How can an antibody grip a surface that offers small hydrophobic patches, exposed backbone and few charges? This site on an EthD domain-containing protein from Nocardioides spans a helical stretch and a neighboring strand, so a binder has to cover nonpolar side chains while satisfying the polar groups between them.

Target sequence: MFRLTVQYDVPSDPATFDTQYFSQHVPLCASIPGLQATTFSKPRVVGPGTAPYLVAELDFEDVDSFKAAMASPEMGAVAADADTLPAGRVMFTGQLSDG

Starting antibody Fv: VH: QVQLVQSGAEVKKPGASVKVSCKASGYNLTDYALNWVRQATGQGLEWMGGMLSFVNVTGYAQKFQGRVTMTTNTAISTAYMELSSLRSEDTAVYYCVRDPDYPIRFRPGDWLGPWGQGTLVTVSS VL: QSVLTQPPSASGTPGQRVTISCSGSSSNIGIYAVSWYQQLPGTAPKLLIYSNNRRPSGVPDRFSGSKSGTSASLAIGGLQSEDEADYYCAAHDTSQALNYVFGGGTRLTVL

HC and LC mark the antibody's heavy and light chains, and residues without either prefix belong to the target. Numbering runs sequentially along each chain and follows no antibody scheme. All structures and outcomes here are computed predictions, so real binding may differ. Each design is made from, and compared with, the best so far, called the working design.

## Design 1

Problem: HC F106, in CDR-H3, rests against Q36 and A37 on the target's strand. What does HC F106R do?

Solution: The substitution is predicted to be harmless but no help, and is not kept. HC R106 makes a backbone-to-backbone hydrogen bond with T38. Such a bond needs no particular side chain, and the aromatic ring appears dispensable.

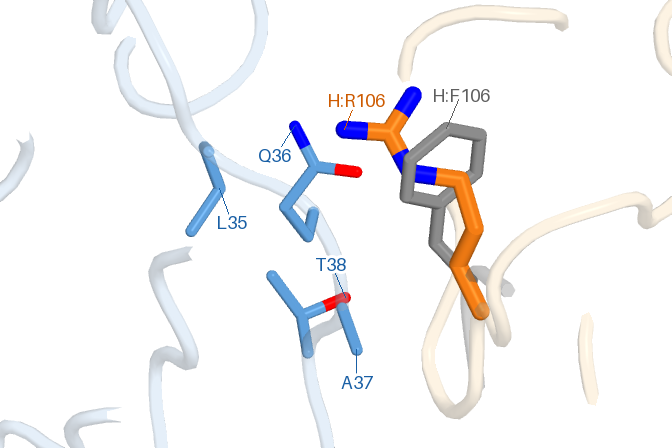
HC F106R is shown with the old side chain in gray, the new one in orange, and target L35, Q36, A37 and T38 in blue. The close-ups each come from a single predicted structure, whose polar contacts are dashed; a bond that most other predictions lack is treated as absent in the text.

## Design 2

Problem: HC and LC both approach the helix, where LC A97 of CDR-L3 just grazes S23. What follows when LC A97G removes its methyl group?

Solution: Predicted binding is about the same, so the working design stands. Glycine still grazes S23, and elsewhere HC P103 settles against V26. The methyl group probably contributes little.

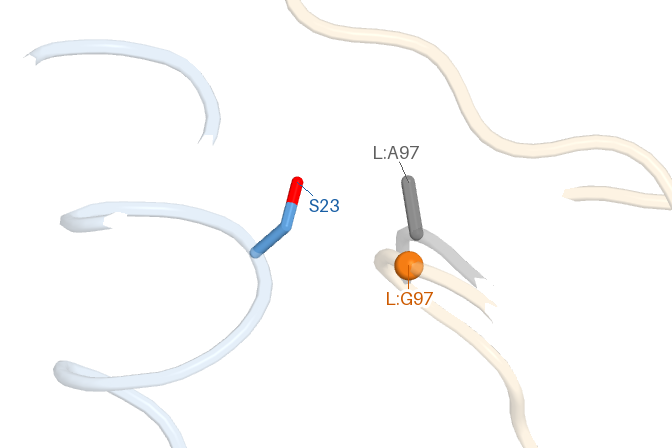
LC A97G is shown beside target S23.

## Design 3

Problem: In CDR-H2, HC F54 lies against F22 and F40, and HC V57 against D18 and T19. LC H92, in CDR-L3, contacts P27. How do HC F54D, HC V57S and LC H92Y fare together?

Solution: This design is predicted to bind far worse and is dropped. No reliable bound arrangement emerges. Putting a carboxylate beside the target's phenylalanines is a plausible cause, but the substitutions cannot be judged separately.

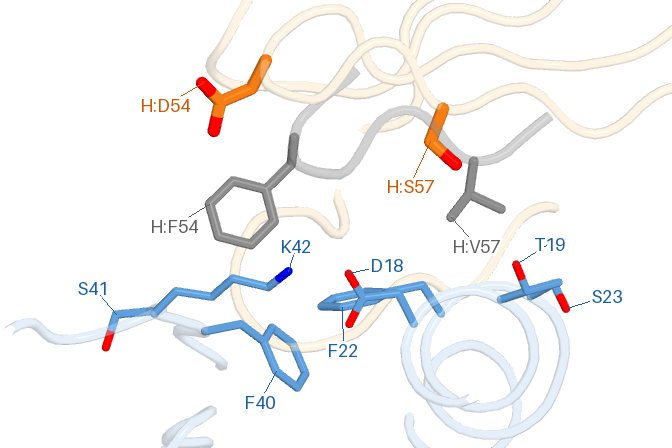
HC F54D and HC V57S are laid onto the earlier design's pose, near target D18, T19, F22 and F40.

## Design 4

Problem: HC D101, in CDR-H3, sits against A30. What is the effect of HC D101E, which keeps the charge and adds a methylene?

Solution: The change is computed to be neutral and is not adopted. Glutamate only brushes P27 and A30, suggesting that a longer acid fits but finds no useful partner.

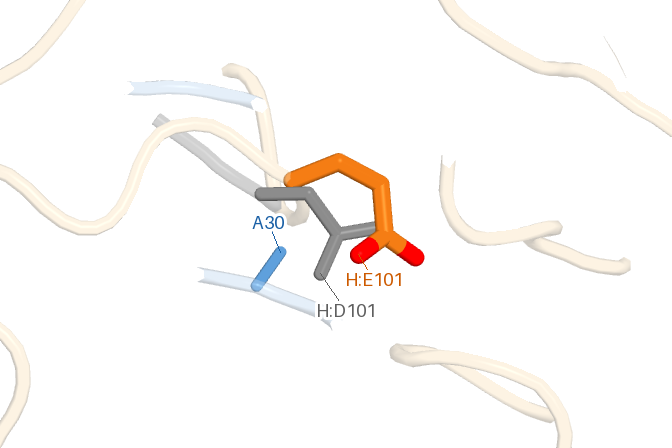
HC D101E is shown beside target A30.

## Design 5

Problem: HC D101R reverses the charge of the same aspartate next to A30. How does the design respond?

Solution: It is predicted to bind worse, and aspartate stays. Arginine makes only glancing contact with P27. HC Y102 loses its hydrogen bond to the F22 backbone and its packing with V26, while the HC P103 backbone loses its bond to T38. The large cation seems to disturb the adjoining loop.

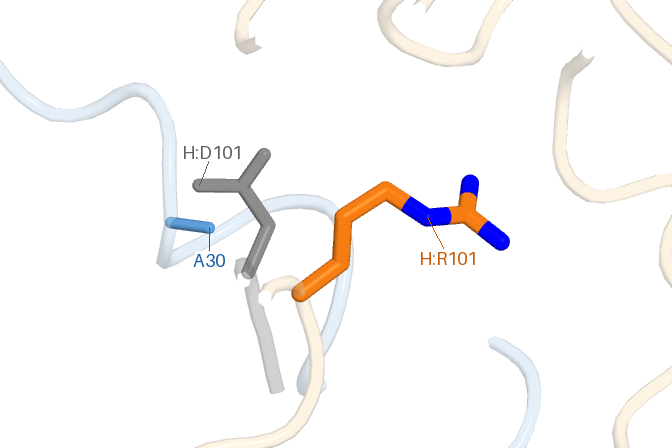
HC D101R is shown beside target A30.

## Design 6

Problem: HC F106I trades the ring lying on Q36 and A37 for a branched aliphatic group. Does it matter?

Solution: Predicted binding hardly changes, and phenylalanine is retained. Isoleucine still leans on Q36. Since arginine is also tolerated, this position appears undemanding about side-chain chemistry.

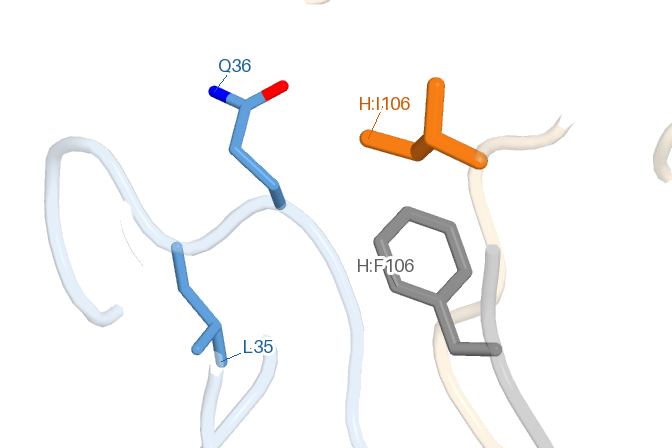
HC F106I is shown near target L35 and Q36, with the old binder laid onto the new pose.

## Design 7

Problem: HC R107, in CDR-H3, lightly touches Q36, A37 and T39. What happens with HC R107S?

Solution: The substitution is predicted to be harmless, with no gain to carry forward. Serine makes no lasting target contact. Elsewhere, LC N52 gains a hydrogen bond to S31, and HC I104 loses its packing with F22. The arginine's loose contacts probably count for little in this version of the loop.

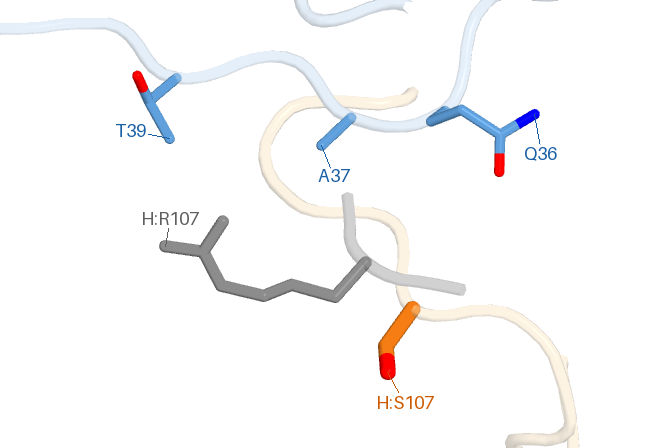
HC R107S is shown with target Q36, A37 and T39.

## Design 8

Problem: LC R54, in CDR-L2, hydrogen-bonds to the backbone of L35. What comes of LC R54K, which keeps the positive charge?

Solution: The computed effect is neutral, and arginine remains. Lysine merely skims L35, without the hydrogen bond. That bond may be worth little because water can take its place.

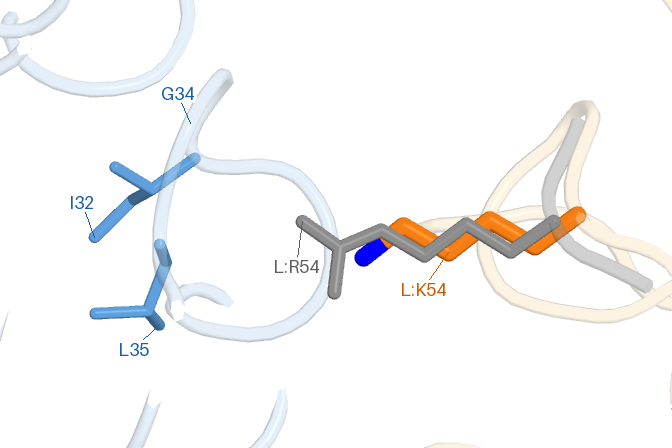
LC R54K is shown with target I32, G34 and L35.

## Design 9

Problem: HC D101K replaces the aspartate against A30 with a flexible amine. How does this compare with the working design?

Solution: Lysine is computed to be unfavorable and is set aside. It lies against P27, while LC T94 gains contact with Q24 and the LC L98 backbone bonds to S23. However, the HC P103 bond to T38 disappears, as does the packing of HC F106 with Q36 and LC I31 with L28. Taken with the arginine and glutamate results, this suggests that a long, positive side chain here shifts the interface.

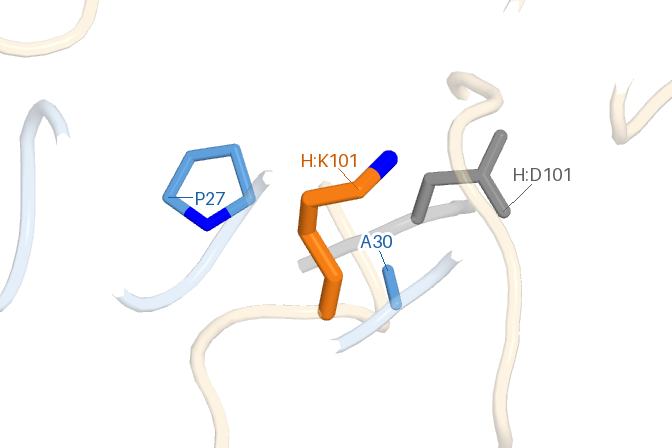
HC D101K is shown with target P27 and A30.

## Design 10

Problem: HC P108, in CDR-H3, grazes Q36. In CDR-L1, LC Y32 bonds to the Q24 backbone and covers P27 and L28, while LC A33 contacts A30 and bonds through its backbone to S31. What do HC P108D, LC Y32R and LC A33P do together?

Solution: The combination is predicted to be very harmful and is discarded. It yields no dependable pose to inspect. Losing the tyrosine ring could uncover the helix, and proline lacks a backbone NH to donate, but no single substitution can be blamed.

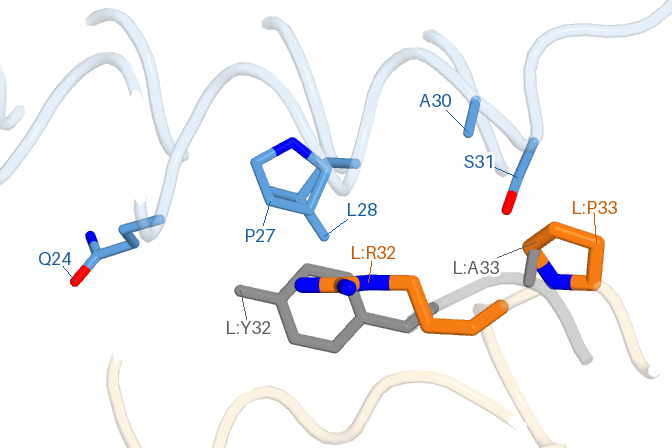
LC Y32R and LC A33P are shown with target Q24, P27, L28, A30 and S31.

## Design 11

Problem: LC Y32 engages Q24, P27 and L28, while in CDR-L3, LC H92 meets P27 and LC L98 meets S23. What is the result of LC Y32H, LC H92W and LC L98V?

Solution: Binding is predicted to be far worse, so none is kept. The antibody cannot be placed on the target with confidence. Shrinking one ring and enlarging another may spoil the fit around P27, although the shorter valine could also contribute.

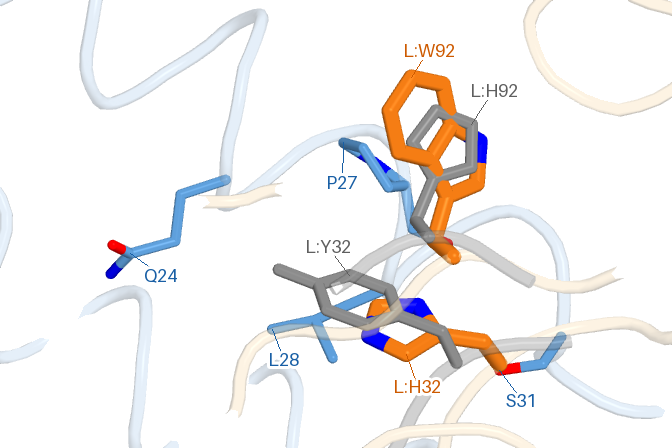
LC Y32H and LC H92W are shown with target Q24, P27, L28 and S31.

## Design 12

Problem: HC D101 contacts A30, the nearby HC P103 backbone bonds to T38, and LC A97 grazes S23. What is the result of HC D101N, HC P103A and LC A97G?

Solution: This combination is predicted to bind better and becomes the working design. HC N101 keeps the A30 contact, and LC G97 still grazes S23. HC A103 gives up the T38 bond and only brushes V26, T38 and F40, and LC L98 no longer packs against S23. In exchange, HC I104 forms a backbone-to-backbone bond with F40, and HC R107 bonds to T39 and the T38 backbone.

Removing the rigid proline or the charge may let CDR-H3 align with the strand. LC A97G is neutral alone, which points toward the HC substitutions without isolating either.

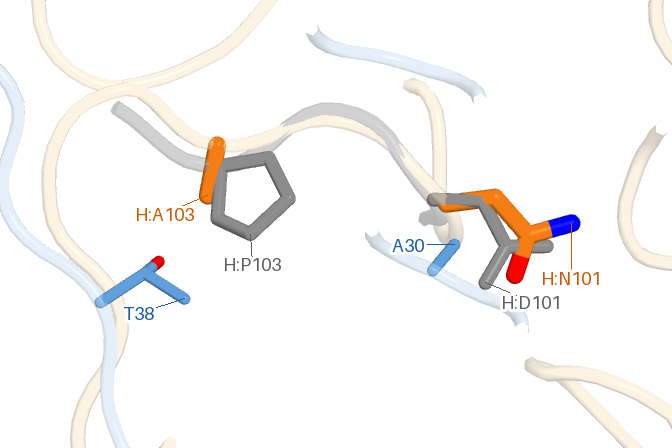
HC P103A and HC D101N are shown with target A30 and T38.

## Design 13

Problem: In the new working design, HC V57 has only light contact with D18, T19 and S23. What does the extra carbon of HC V57I do?

Solution: It is computed to be favorable, and isoleucine is carried forward. The side chain keeps those light contacts and just reaches F22. A little more nonpolar coverage may help, though such faint contacts do not fully explain the gain.

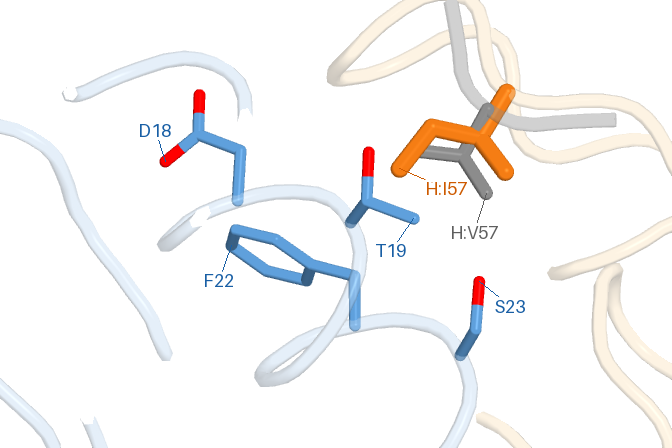
HC V57I is shown with target D18, T19, F22 and S23.

## Design 14

Problem: LC I31, in CDR-L1, now only skims L28 and S31. How does LC I31R, which swaps a hydrophobic group for a long cation, fare?

Solution: The substitution is predicted to be helpful and joins the working design. Arginine lies along L28 and forms a salt bridge with D81, although HC I104 loses its packing with F40. The likely advantage is that arginine's aliphatic stem suits the leucine while its charged tip reaches the acid.

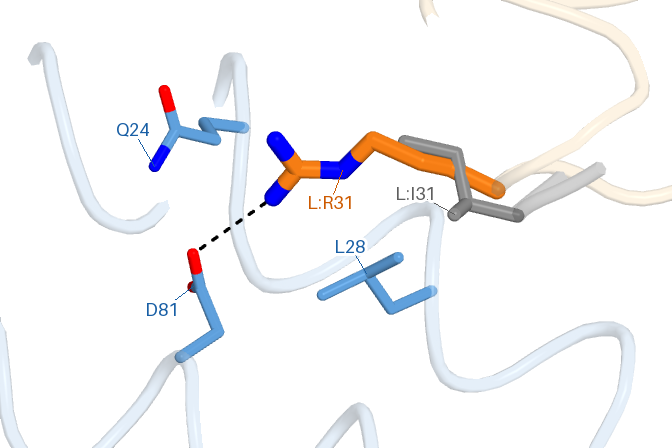
LC I31R is shown with target Q24, L28 and D81.

## Design 15

Problem: HC Y102, in CDR-H3, bonds to the F22 backbone and lies across F22, V26 and P27. LC Y32 bonds to the Q24 backbone and covers P27 and L28, and LC A33 contacts A30. What follows from HC Y102S, LC Y32P and LC A33Q?

Solution: The set is computed to be strongly unfavorable and is not adopted. No trustworthy complex results. Removing both tyrosines probably strips packing and hydrogen bonds from the helix, and glutamine may crowd A30, but their separate effects are unknown.

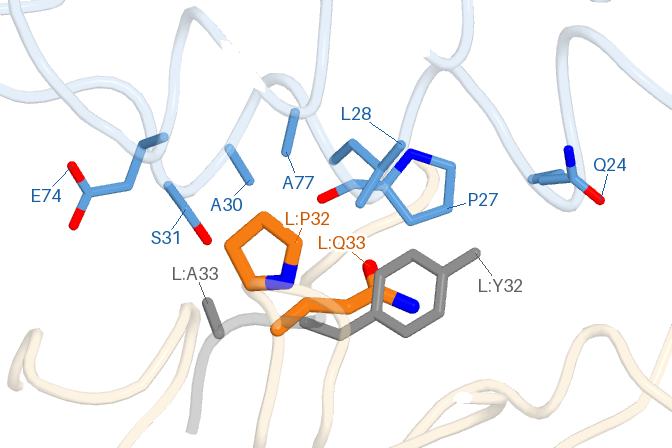
LC Y32P and LC A33Q are shown with target residues including Q24, P27, L28, A30 and S31.

## What the target wants

The best design overall is design 14, which carries HC V57I, HC D101N, HC P103A, LC I31R and LC A97G. It is predicted to bind far better than the start, with a confidently modelled interface.

Final sequence: VH: QVQLVQSGAEVKKPGASVKVSCKASGYNLTDYALNWVRQATGQGLEWMGGMLSFVNITGYAQKFQGRVTMTTNTAISTAYMELSSLRSEDTAVYYCVRDPNYAIRFRPGDWLGPWGQGTLVTVSS VL: QSVLTQPPSASGTPGQRVTISCSGSSSNIGRYAVSWYQQLPGTAPKLLIYSNNRRPSGVPDRFSGSKSGTSASLAIGGLQSEDEADYYCAAHDTSQGLNYVFGGGTRLTVL

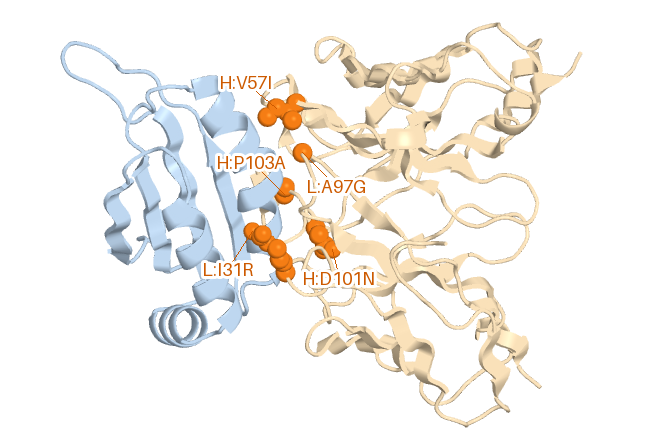
The final complex is shown with the target in pale blue, the binder in pale orange, and side chains that differ from the start as orange spheres.

The predictions favor nonpolar and aromatic cover for the helix. HC L52, HC F54, HC V55 and HC I104 gather around F22, with isoleucine preferred to valine nearby at HC 57. HC Y102, LC Y32 and LC H92 surround P27, and the tyrosines also hydrogen-bond to the target backbone. Compact HC N101 and LC A33 sit against A30, while arginine at LC 31 serves both L28 and D81.

Along the strand, the predictions favor hydrogen bonding: the HC I104 and HC F106 backbones pair with F40 and T38, and HC R107 bonds to T38 and T39, in a loop with alanine at HC 103. The substitutions tried at HC 106, HC 107 and LC 54 are tolerated in the starting design, though HC R107 may matter more once its bonds form.

The predictions argue against arginine or lysine at HC 101. They also call for caution with the rings around F22 and P27, since every design predicted to bind far worse alters at least one of them, always alongside other substitutions.